A minibinder against the CRISPR-associated protein Cas5

The target is the CRISPR-associated protein Cas5 from Methanomicrobiales, or possibly one domain of it. The site considered here is formed mainly by β-strands and loops, and mixes aliphatic, aromatic and proline side chains with a few charged ones.

Target sequence: MNLLIISRPGVRIYHELRKSETAWYALRFYDPLETPIGIYISIGSLSAALSLASDLKYFIRKYGIDHFFEVKPGLFCTSAVAKSKYLTRDNASGKWPWKIYVQIDSNATINRYSTLPENGIIVVDGKTQGDYLIPVYCTEEEYVVFQYVF

Starting binder, 87 residues: SKDKLPAIVAVRDSDGEIRIFIVPFDKKDIDDAKDDDDKLKDKVKDLVIEKLKDPFKDKLAEGVKLDLIVSFIKDGDVKTVKIPLPN

Predicted starting complex, target first:
């Protein structure tokens, strides 16, 4: 179980958390890792991950764009889905009906799509590298809202 | 951490499914290749294949092909390695 927090443009959230005694104390039992798009925190359980996200909510709101829970390797979901017991009972291996694609470009601009965009995974030809496309399982309500976020 | 290099591994399979993995590499495992892009690519490829073979073993056994795009920060720059599987 892991927590991914996406940094705002021009922000290194790992650095901001390290500067805060309160935030860094909340991370004392974990080994947080700085990635190209934010901070990735390895956590032993889903309940601990949800609790940590709650403890860090001020910092996520101030320095982050969004945060997602990795419930299985490569399988990310929103906070609302992570709190749902259906993900664990209904074979989380891809039967969840609502999914968005979260694109993060090289300028740390975030876009959300209900369908896979043509520019998908990072283009390697040198002009558009740094783009990241994260499939995220979400609720139906979130799916509808995210169709028109721009 | 100071000892880890977290890489983002984007996986696209021949069925159209996409997954993202964050894979922490030990920096010592790639330090020997840091001055040679071809050696760096080969080392990263070996490390990624080792880390991801269990999550994808059933798909690979069924003949599903995977395109892996690995991204990480080195010396302030984003580095990218492309790995088709099976290779």
């Amino acid at each position: 179980m892991n927590l991914l927090i996406i940094s705002r443009p021009g922000v290194r959230i790992y650095h901001e958390l390290r500067k805060s005694e309160t935030a860094w104390y909340a991370l004392r039992f974990y080994d947080p890792l700085e990635t190209p798009i934010g901070i990735y925190i390895s956590i032993g359980s889903l309940s601990a991950a949800l609790s940590l996200a709650s403890d860090l909510k001020y910092f996520i709101r101030k320095y982050g764009i969004d945060h997602f829970f990795e419930v299985k390797p490569g399988l990310f979901c929103t906070s609302a889905v992570a709190k749902s017991k259906y993900l664990t009972r209904d074979n989380a291996s891809g039967k969840w009906p609502w999914k968005i694609y979260v694109q993060i470009d090289s300028n740390a601009t975030i876009n959300r799509y209900s369908t896979l965009p043509e520019n998908g995974i990072i283009v390697v030809d040198g002009k558009t590298q740094g783009d990241y496309l994260i499939p995220v399982y979400c609720t139906e309500e979130e799916y509808v809202v995210f169709q028109y976020v721009f | 951490s100071k000892d880890k290099l977290p890489a983002i591994v984007a996986v696209r399979d021949s069925d159209g499914e996409i997954r993202i993995f964050i894979v922490p590499f030990d920096k010592k495992d790639i330090d020997d290749a840091k001055d040679d892009d071809d050696k760096l690519k080969d080392k990263v490829k070996d490390l990624v294949i080792e880390k991801l073979k269990d999550p994808f073993k059933d798909k690979l056994a069924e003949g599903v092909k995977l395109d892996l795009i690995v991204s990480f920060i080195k010396d302030g720059d984003v580095k990218t390695v492309k790995i088709p599987l099976p290779n």

All structures and outcomes described here are computed predictions, untested by experiment. Each design is made from, and compared with, the best design so far, called the baseline. Its substitutions are carried forward only if it becomes the new baseline.

Design 1. F21R replaces an aromatic ring on the binder's second strand with a charged side chain. The starting binder has no reliable placement on the target, so F21 has no assignable partners. The substitution pushes predicted binding downward. The variant cannot be placed either, which leaves the decline without a structural explanation.

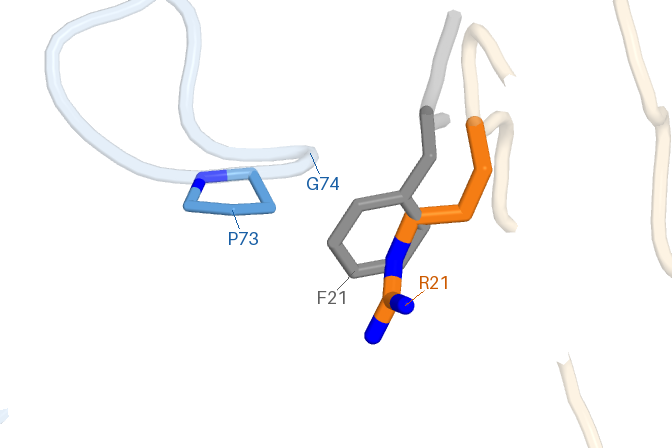
F21R near target P73 and G74, with the old side chain in gray, the new one in orange and target residues in blue. Each close-up shows one of several predicted models, with close polar atoms joined by dashes; the text goes by what most predictions agree on, which may be fewer bonds.

Design 2. S71A removes a hydroxyl from the binder's third strand, where the serine's contacts are likewise undefined. The prediction classifies this mutant as affinity-neutral. Its position on the target remains uncertain, and the starting binder stays the baseline.

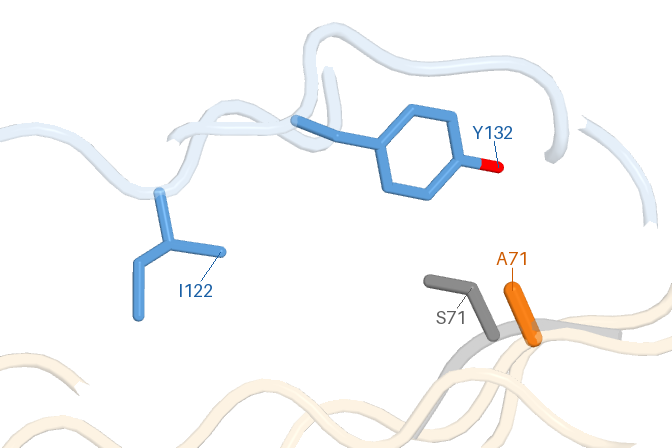
S71A with target I122 and Y132.

Design 3. E17S, I18W and F21W remove a charge and add two bulky rings along the second strand, at positions with no established partners. The variant is expected to bind less strongly. No dependable binding mode emerges, so contacts cannot show which substitution is responsible.

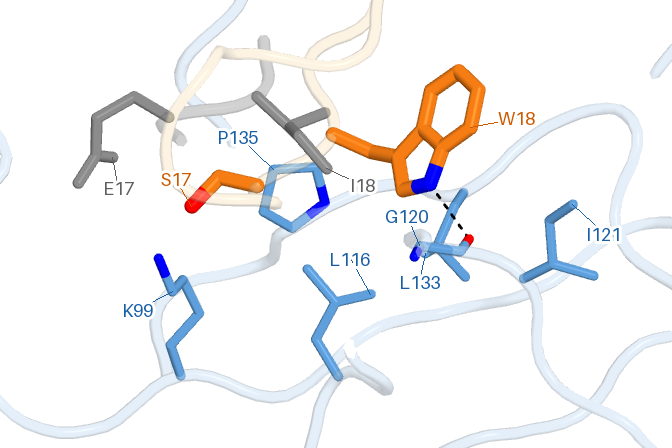
I18W and E17S with target K99, L116, I121, L133 and P135.

Design 4. A10Q puts an amide on the first strand, and K82Y an aromatic ring on the fourth. Neither original residue has defined contacts. Together they push predicted binding sharply upward, and the design becomes the baseline. The binder now settles in a definite position. Its Q10 lies against target I121 and Y132 and hydrogen-bonds to the backbone of D131 and L133, while its Y82 rests on target V123. Glutamine plausibly anchors the binder through backbone groups that alanine cannot engage, although its contribution cannot be separated from the tyrosine's.

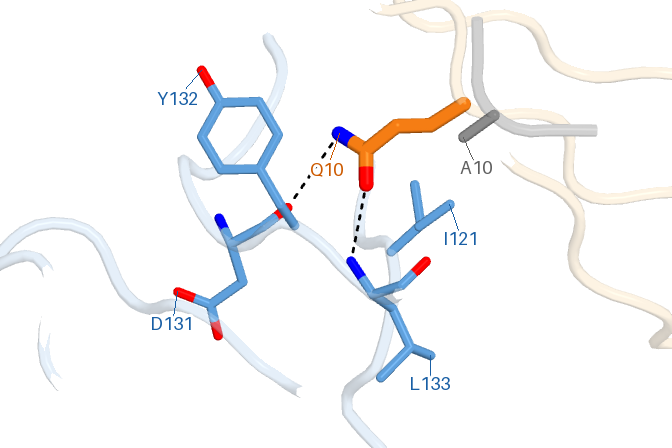
A10Q with target I121, D131, Y132 and L133.

Design 5. V11M, R19L and S71W alter the first three strands. In the baseline, V11 grazes target I121, R19 brushes target P73 and G74, and S71 sits against target Y132. The mutant is predicted to be strongly affinity-reducing. M11 has no lasting partner, L19 only skims G74, and W71 meets both I121 and Y132. Binder Q10 loses its hydrogen bond to target D131, and binder S1 and P6 also lose contacts. The large indole may crowd the surface that Q10 uses, but it is not tested alone.

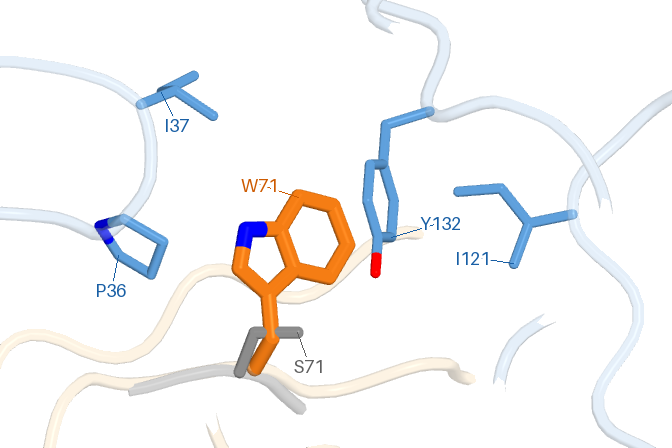
S71W with target P36, I37, I121 and Y132.

Design 6. P6A replaces a first-strand proline that lies against target L33 and T35. The variant is expected to bind more strongly and becomes the baseline. A6 keeps the L33 contact and forms a backbone-to-backbone hydrogen bond with target E34. Binder S1 releases target P32, while binder K4 gains contact with target Y14, a salt bridge to D31 and a backbone bond to E34. Proline lacks an amide hydrogen and restricts the chain, so its removal probably lets the two backbones pair more readily.

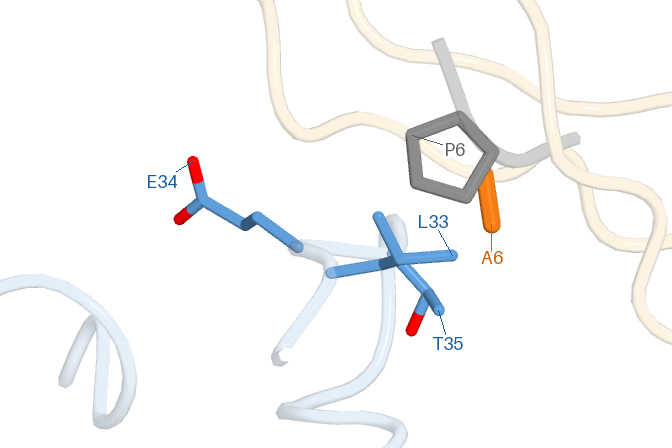
P6A with target L33, E34 and T35.

Design 7. V78I lengthens a fourth-strand side chain that touches target P36. Computed binding barely moves, and the substitution is not retained. Isoleucine meets the same proline, suggesting that the extra carbon finds little more to cover. Elsewhere, binder D3 gains a salt bridge to target R18, while binder E17 loses one to target K99 and binder K4 leaves target Y14.

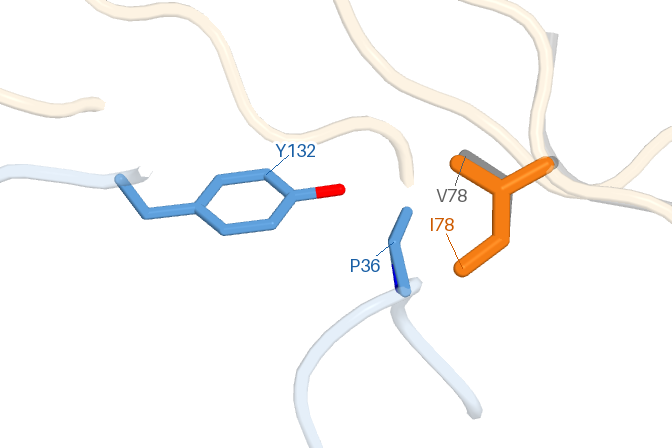
V78I with target P36 and Y132.

Design 8. I22V, I73M and V78I exchange one nonpolar residue for another on three strands. Binder I22, on the second, contacts target Y40 and F76; I73, on the third, covers target E34, T35 and P36; and V78 touches P36. The combination is classed as affinity-neutral in the prediction. V22 loses F76, M73 loses T35 and I78 keeps P36. Binder S1 and S71 gain contacts as K4 sheds some, so gains and losses may cancel.

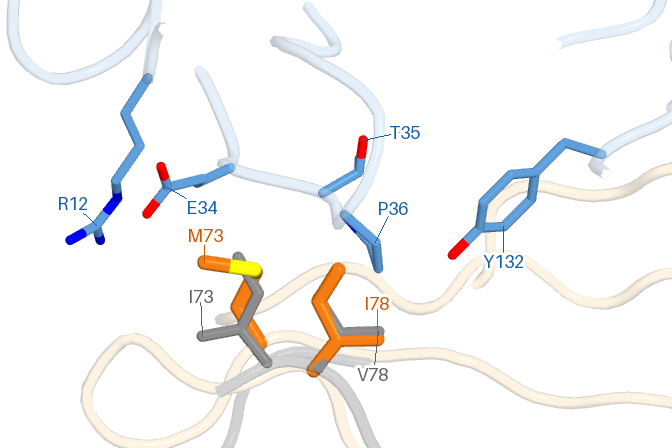
I73M and V78I with target R12, E34, T35, P36 and Y132.

Design 9. F21Y adds a hydroxyl to a ring lying on target P73 and G74, I73V shortens the residue over target E34 to P36, and Y82F removes a hydroxyl beside target V123. The variant is expected to bind about as strongly as the baseline. Y21 keeps its partners, V73 gives up T35, and F82 has no persistent contact. Binder S1 again gains bonds as K4 loses them. The contact at position 82 thus appears dispensable in this combination.

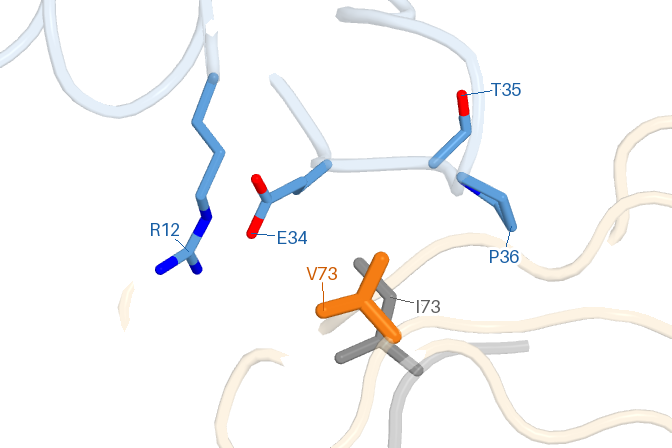
I73V with target R12, E34, T35 and P36.

Design 10. A6Y, Q10I and I69Y are made together. Binder A6 adjoins target L33 and E34, Q10 bonds to the target backbone at D131 and L133, and third-strand I69 contacts target I121 and V123. The substitutions drive predicted binding steeply downward, and the binder can no longer be placed reliably. Isoleucine cannot make glutamine's side-chain hydrogen bonds, and either tyrosine may be too large, but these explanations remain conjecture.

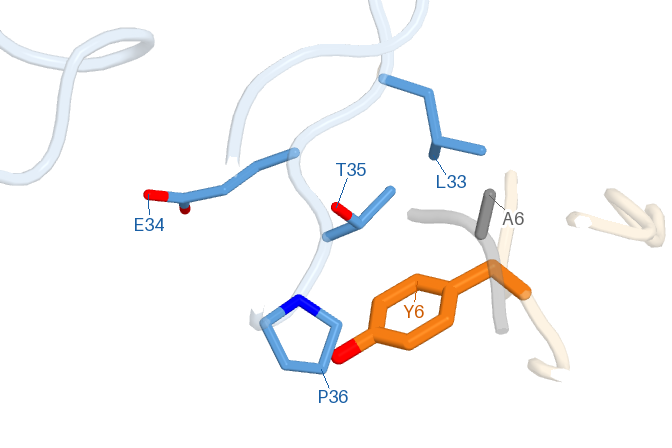
A6Y with target L33, E34, T35 and P36.

Design 11. I22D introduces a carboxylate where the second-strand isoleucine rests against target Y40 and F76. This single substitution is computed to be strongly affinity-reducing. D22 retains Y40 but loses F76, and binder I18 shifts from target I121 toward P135. Valine also loses F76 in design 8, with no net penalty, so the likelier cause is the cost of stripping water from a charge placed against aromatic rings.

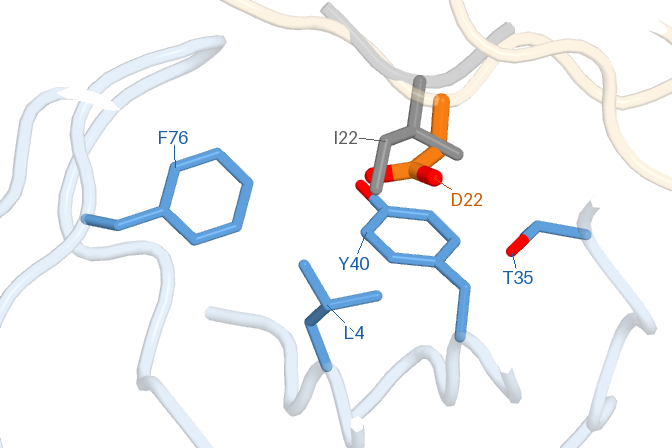
I22D with target L4, T35, Y40 and F76.

Design 12. I8F, I22M and P24K change the first two strands. Binder I8 fits against target T35, P36, I37 and Y132, I22 against Y40 and F76, and P24 against L33. The variant is expected to bind less strongly. F8 gains target I134 but leaves T35 and P36, M22 trades F76 for T35, and K24 adds a hydrogen bond to target S42. Binder K4 loses its links to target Y14, D31 and E34. The reshaped side chains may seat the sheet less snugly, though no single one can be blamed.

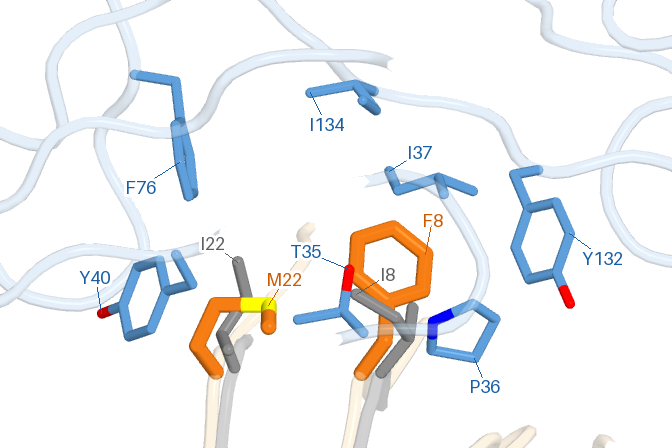
I8F and I22M with target T35, P36, I37, Y40, F76, Y132 and I134.

Design 13. A6R enlarges the residue paired with target E34, Q10N shortens the amide that reaches target D131 and L133, and R19W replaces an arginine bonded to the backbone of target P73. The set moves predicted binding downward. R6 forms a salt bridge with target D31 and touches L33 and Y40, but its E34 backbone bond is gone. N10 bonds to L133 and misses D131, while W19 finds no stable partner. The new salt bridge, which comes as binder K4 loses its own to D31, apparently cannot repay the lost hydrogen bonds.

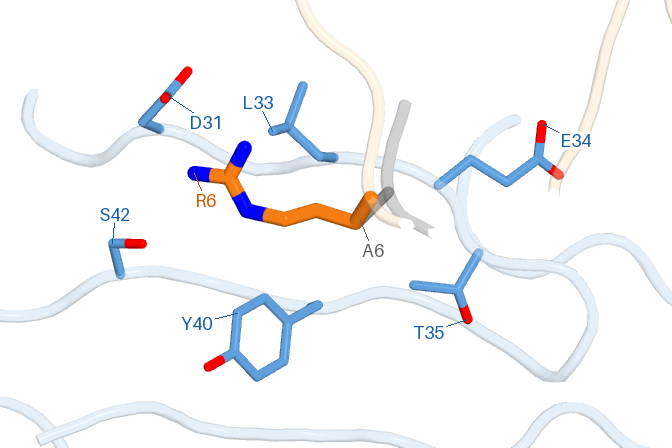
A6R with target D31, L33, E34 and Y40.

Design 14. I18V trims a second-strand residue that contacts target L116, I121 and L133. Its predicted classification is affinity-neutral, and the baseline stands. V18 reaches only L116, which suggests that isoleucine's contacts with I121 and L133 contribute little.

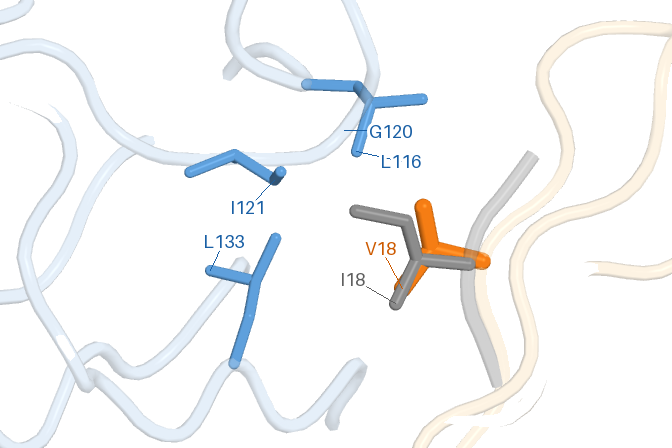
I18V with target L116, G120, I121 and L133.

Design 15. I20R places a charge on the second strand, where isoleucine meets target F76 and I134, and S71A alters the residue against target Y132. The variant is expected to bind far less strongly. R20 abandons both hydrophobic partners to lie along target L133 and bond to its backbone, whereas A71 keeps Y132. Arginine is the likelier cause, although the earlier neutral result for S71A comes from a binder with no settled position.

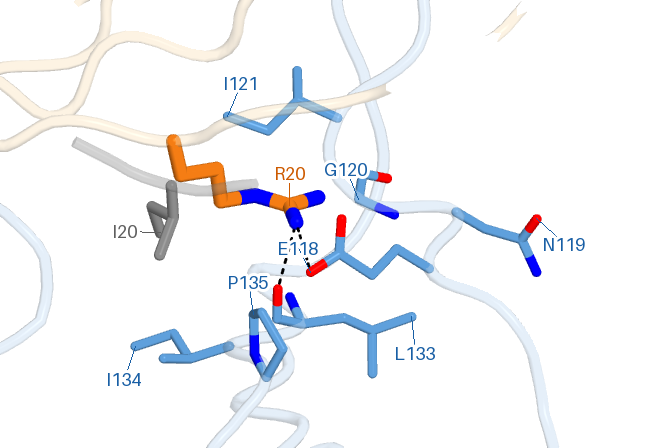
I20R with target I121, L133, I134 and P135.

Design 16. D3N neutralizes a binder loop residue with no regular partner, and V78I again extends the side chain on target P36. The pair leaves predicted binding essentially where it is. N3 only brushes target R18, I78 stays on P36, and binder K4 slips off target Y14. Neither substitution seems to add useful contact surface.

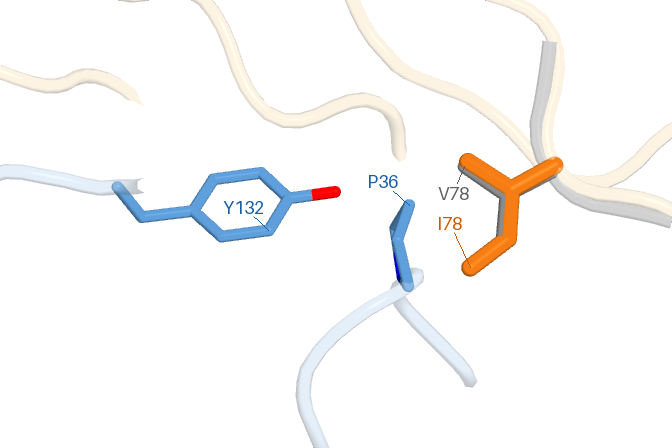
V78I beside target P36 and Y132.

Design 17. I18F, A33V and I73V are combined. Binder I18 contacts target L116, I121 and L133; A33, in the first helix, has no sustained target contact; and I73 spans target E34 to P36. The mutant is predicted to be affinity-enhancing and becomes the baseline. F18 keeps isoleucine's partners and adds target P135, V33 stays uninvolved, and V73 loses T35. Binder S1 bonds to target Y14, D31 and P32 as binder K4 gives up contacts. Fuller coverage of a hydrophobic patch by the phenyl ring is a plausible explanation, but no design isolates I18F.

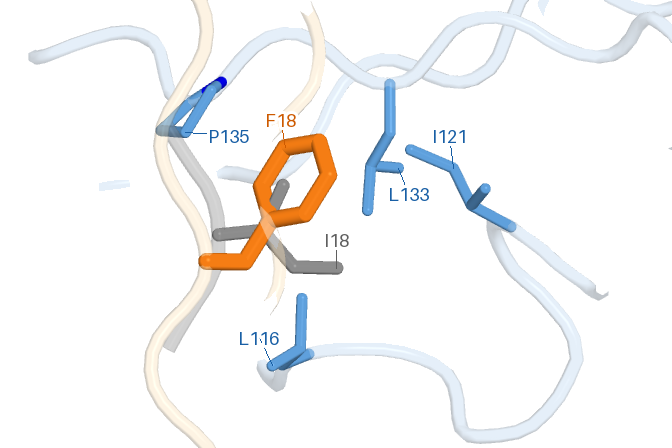
I18F with target L116, I121, L133 and P135.

Design 18. A6L, I22R and V73T affect three strands. In this baseline, A6 touches target L33 and Y40 and pairs with E34, I22 contacts target L4, Y40 and F76, and V73 meets target E34 and P36. The variant is expected to bind much less strongly. It has no trustworthy placement from which to read contacts. A penalty for charge at position 22 would agree with I22D, though bulk at 6 or polarity at 73 may contribute.

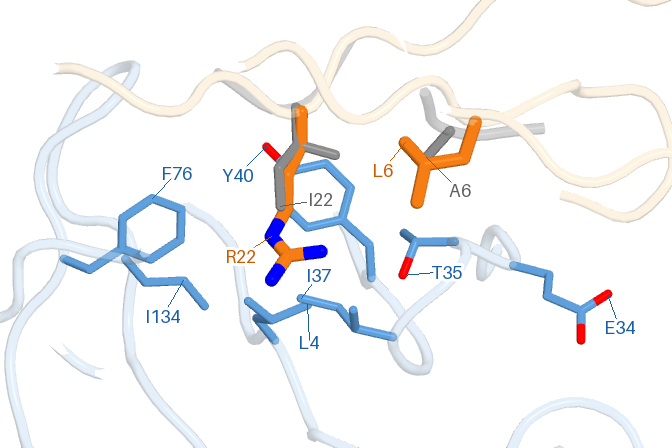
A6L and I22R, laid onto the baseline's pose, with target L4, E34, Y40 and F76.

Design 19. V64I enlarges a binder loop residue that makes no consistent contact with the target. Predicted binding shifts neither up nor down, and valine is kept. I64 also lacks a partner, as suits a conservative change away from the interface.

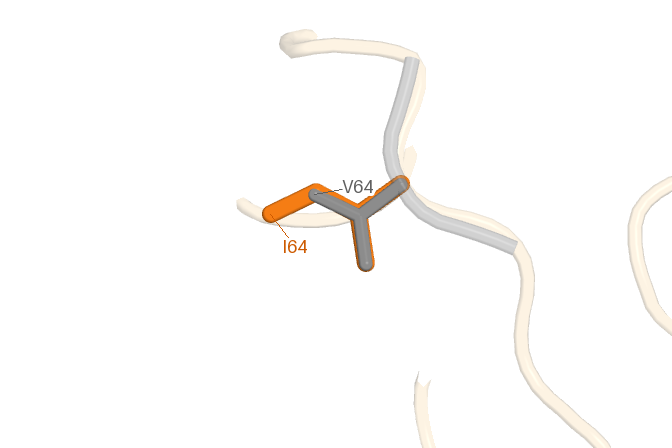
V64I, with no target residue near enough to be drawn.

The best design overall is design 17, which carries P6A, A10Q, I18F, A33V, I73V and K82Y. It has a confidently modelled interface and is predicted to bind far better than the starting binder.

Final sequence: SKDKLAAIVQVRDSDGEFRIFIVPFDKKDIDDVKDDDDKLKDKVKDLVIEKLKDPFKDKLAEGVKLDLIVSFVKDGDVKTVYIPLPN

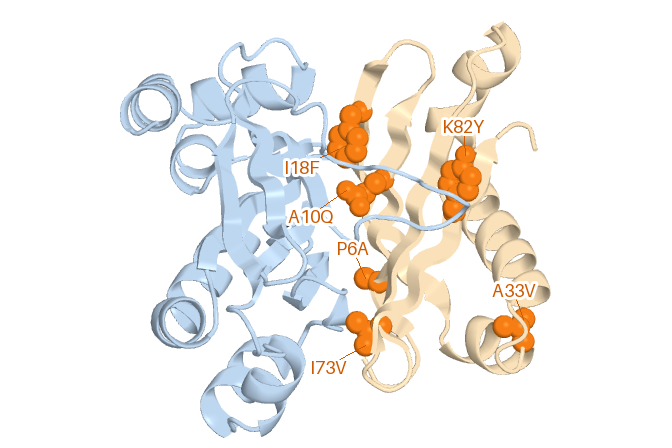
The final complex, with the target in pale blue, the binder in pale orange and side chains that differ from the start as orange spheres.

Against this target, the predictions favor a β-sheet with a nonpolar face, secured by hydrogen bonds to the target backbone. Binder I8 covers target T35 to I37 and Y132, binder I20 meets target F76 and I134, and binder I22 meets target L4, Y40 and F76. Branched aliphatic side chains suit these positions, while at 18 a phenyl ring can span target L116, I121, L133 and P135. At 10, the favored residue is glutamine, long enough to reach the backbone of both target D131 and L133. At 6 it is alanine, small and free to pair with target E34. Conservative changes appear to be tolerated at binder positions 21, 73, 78 and 82.

The predictions most clearly disfavor charge in the nonpolar face, at position 22 and probably at 20. On the weaker evidence of combined substitutions, they also argue against bulky residues at 6 and 71, and against shortening or removing the amide at 10.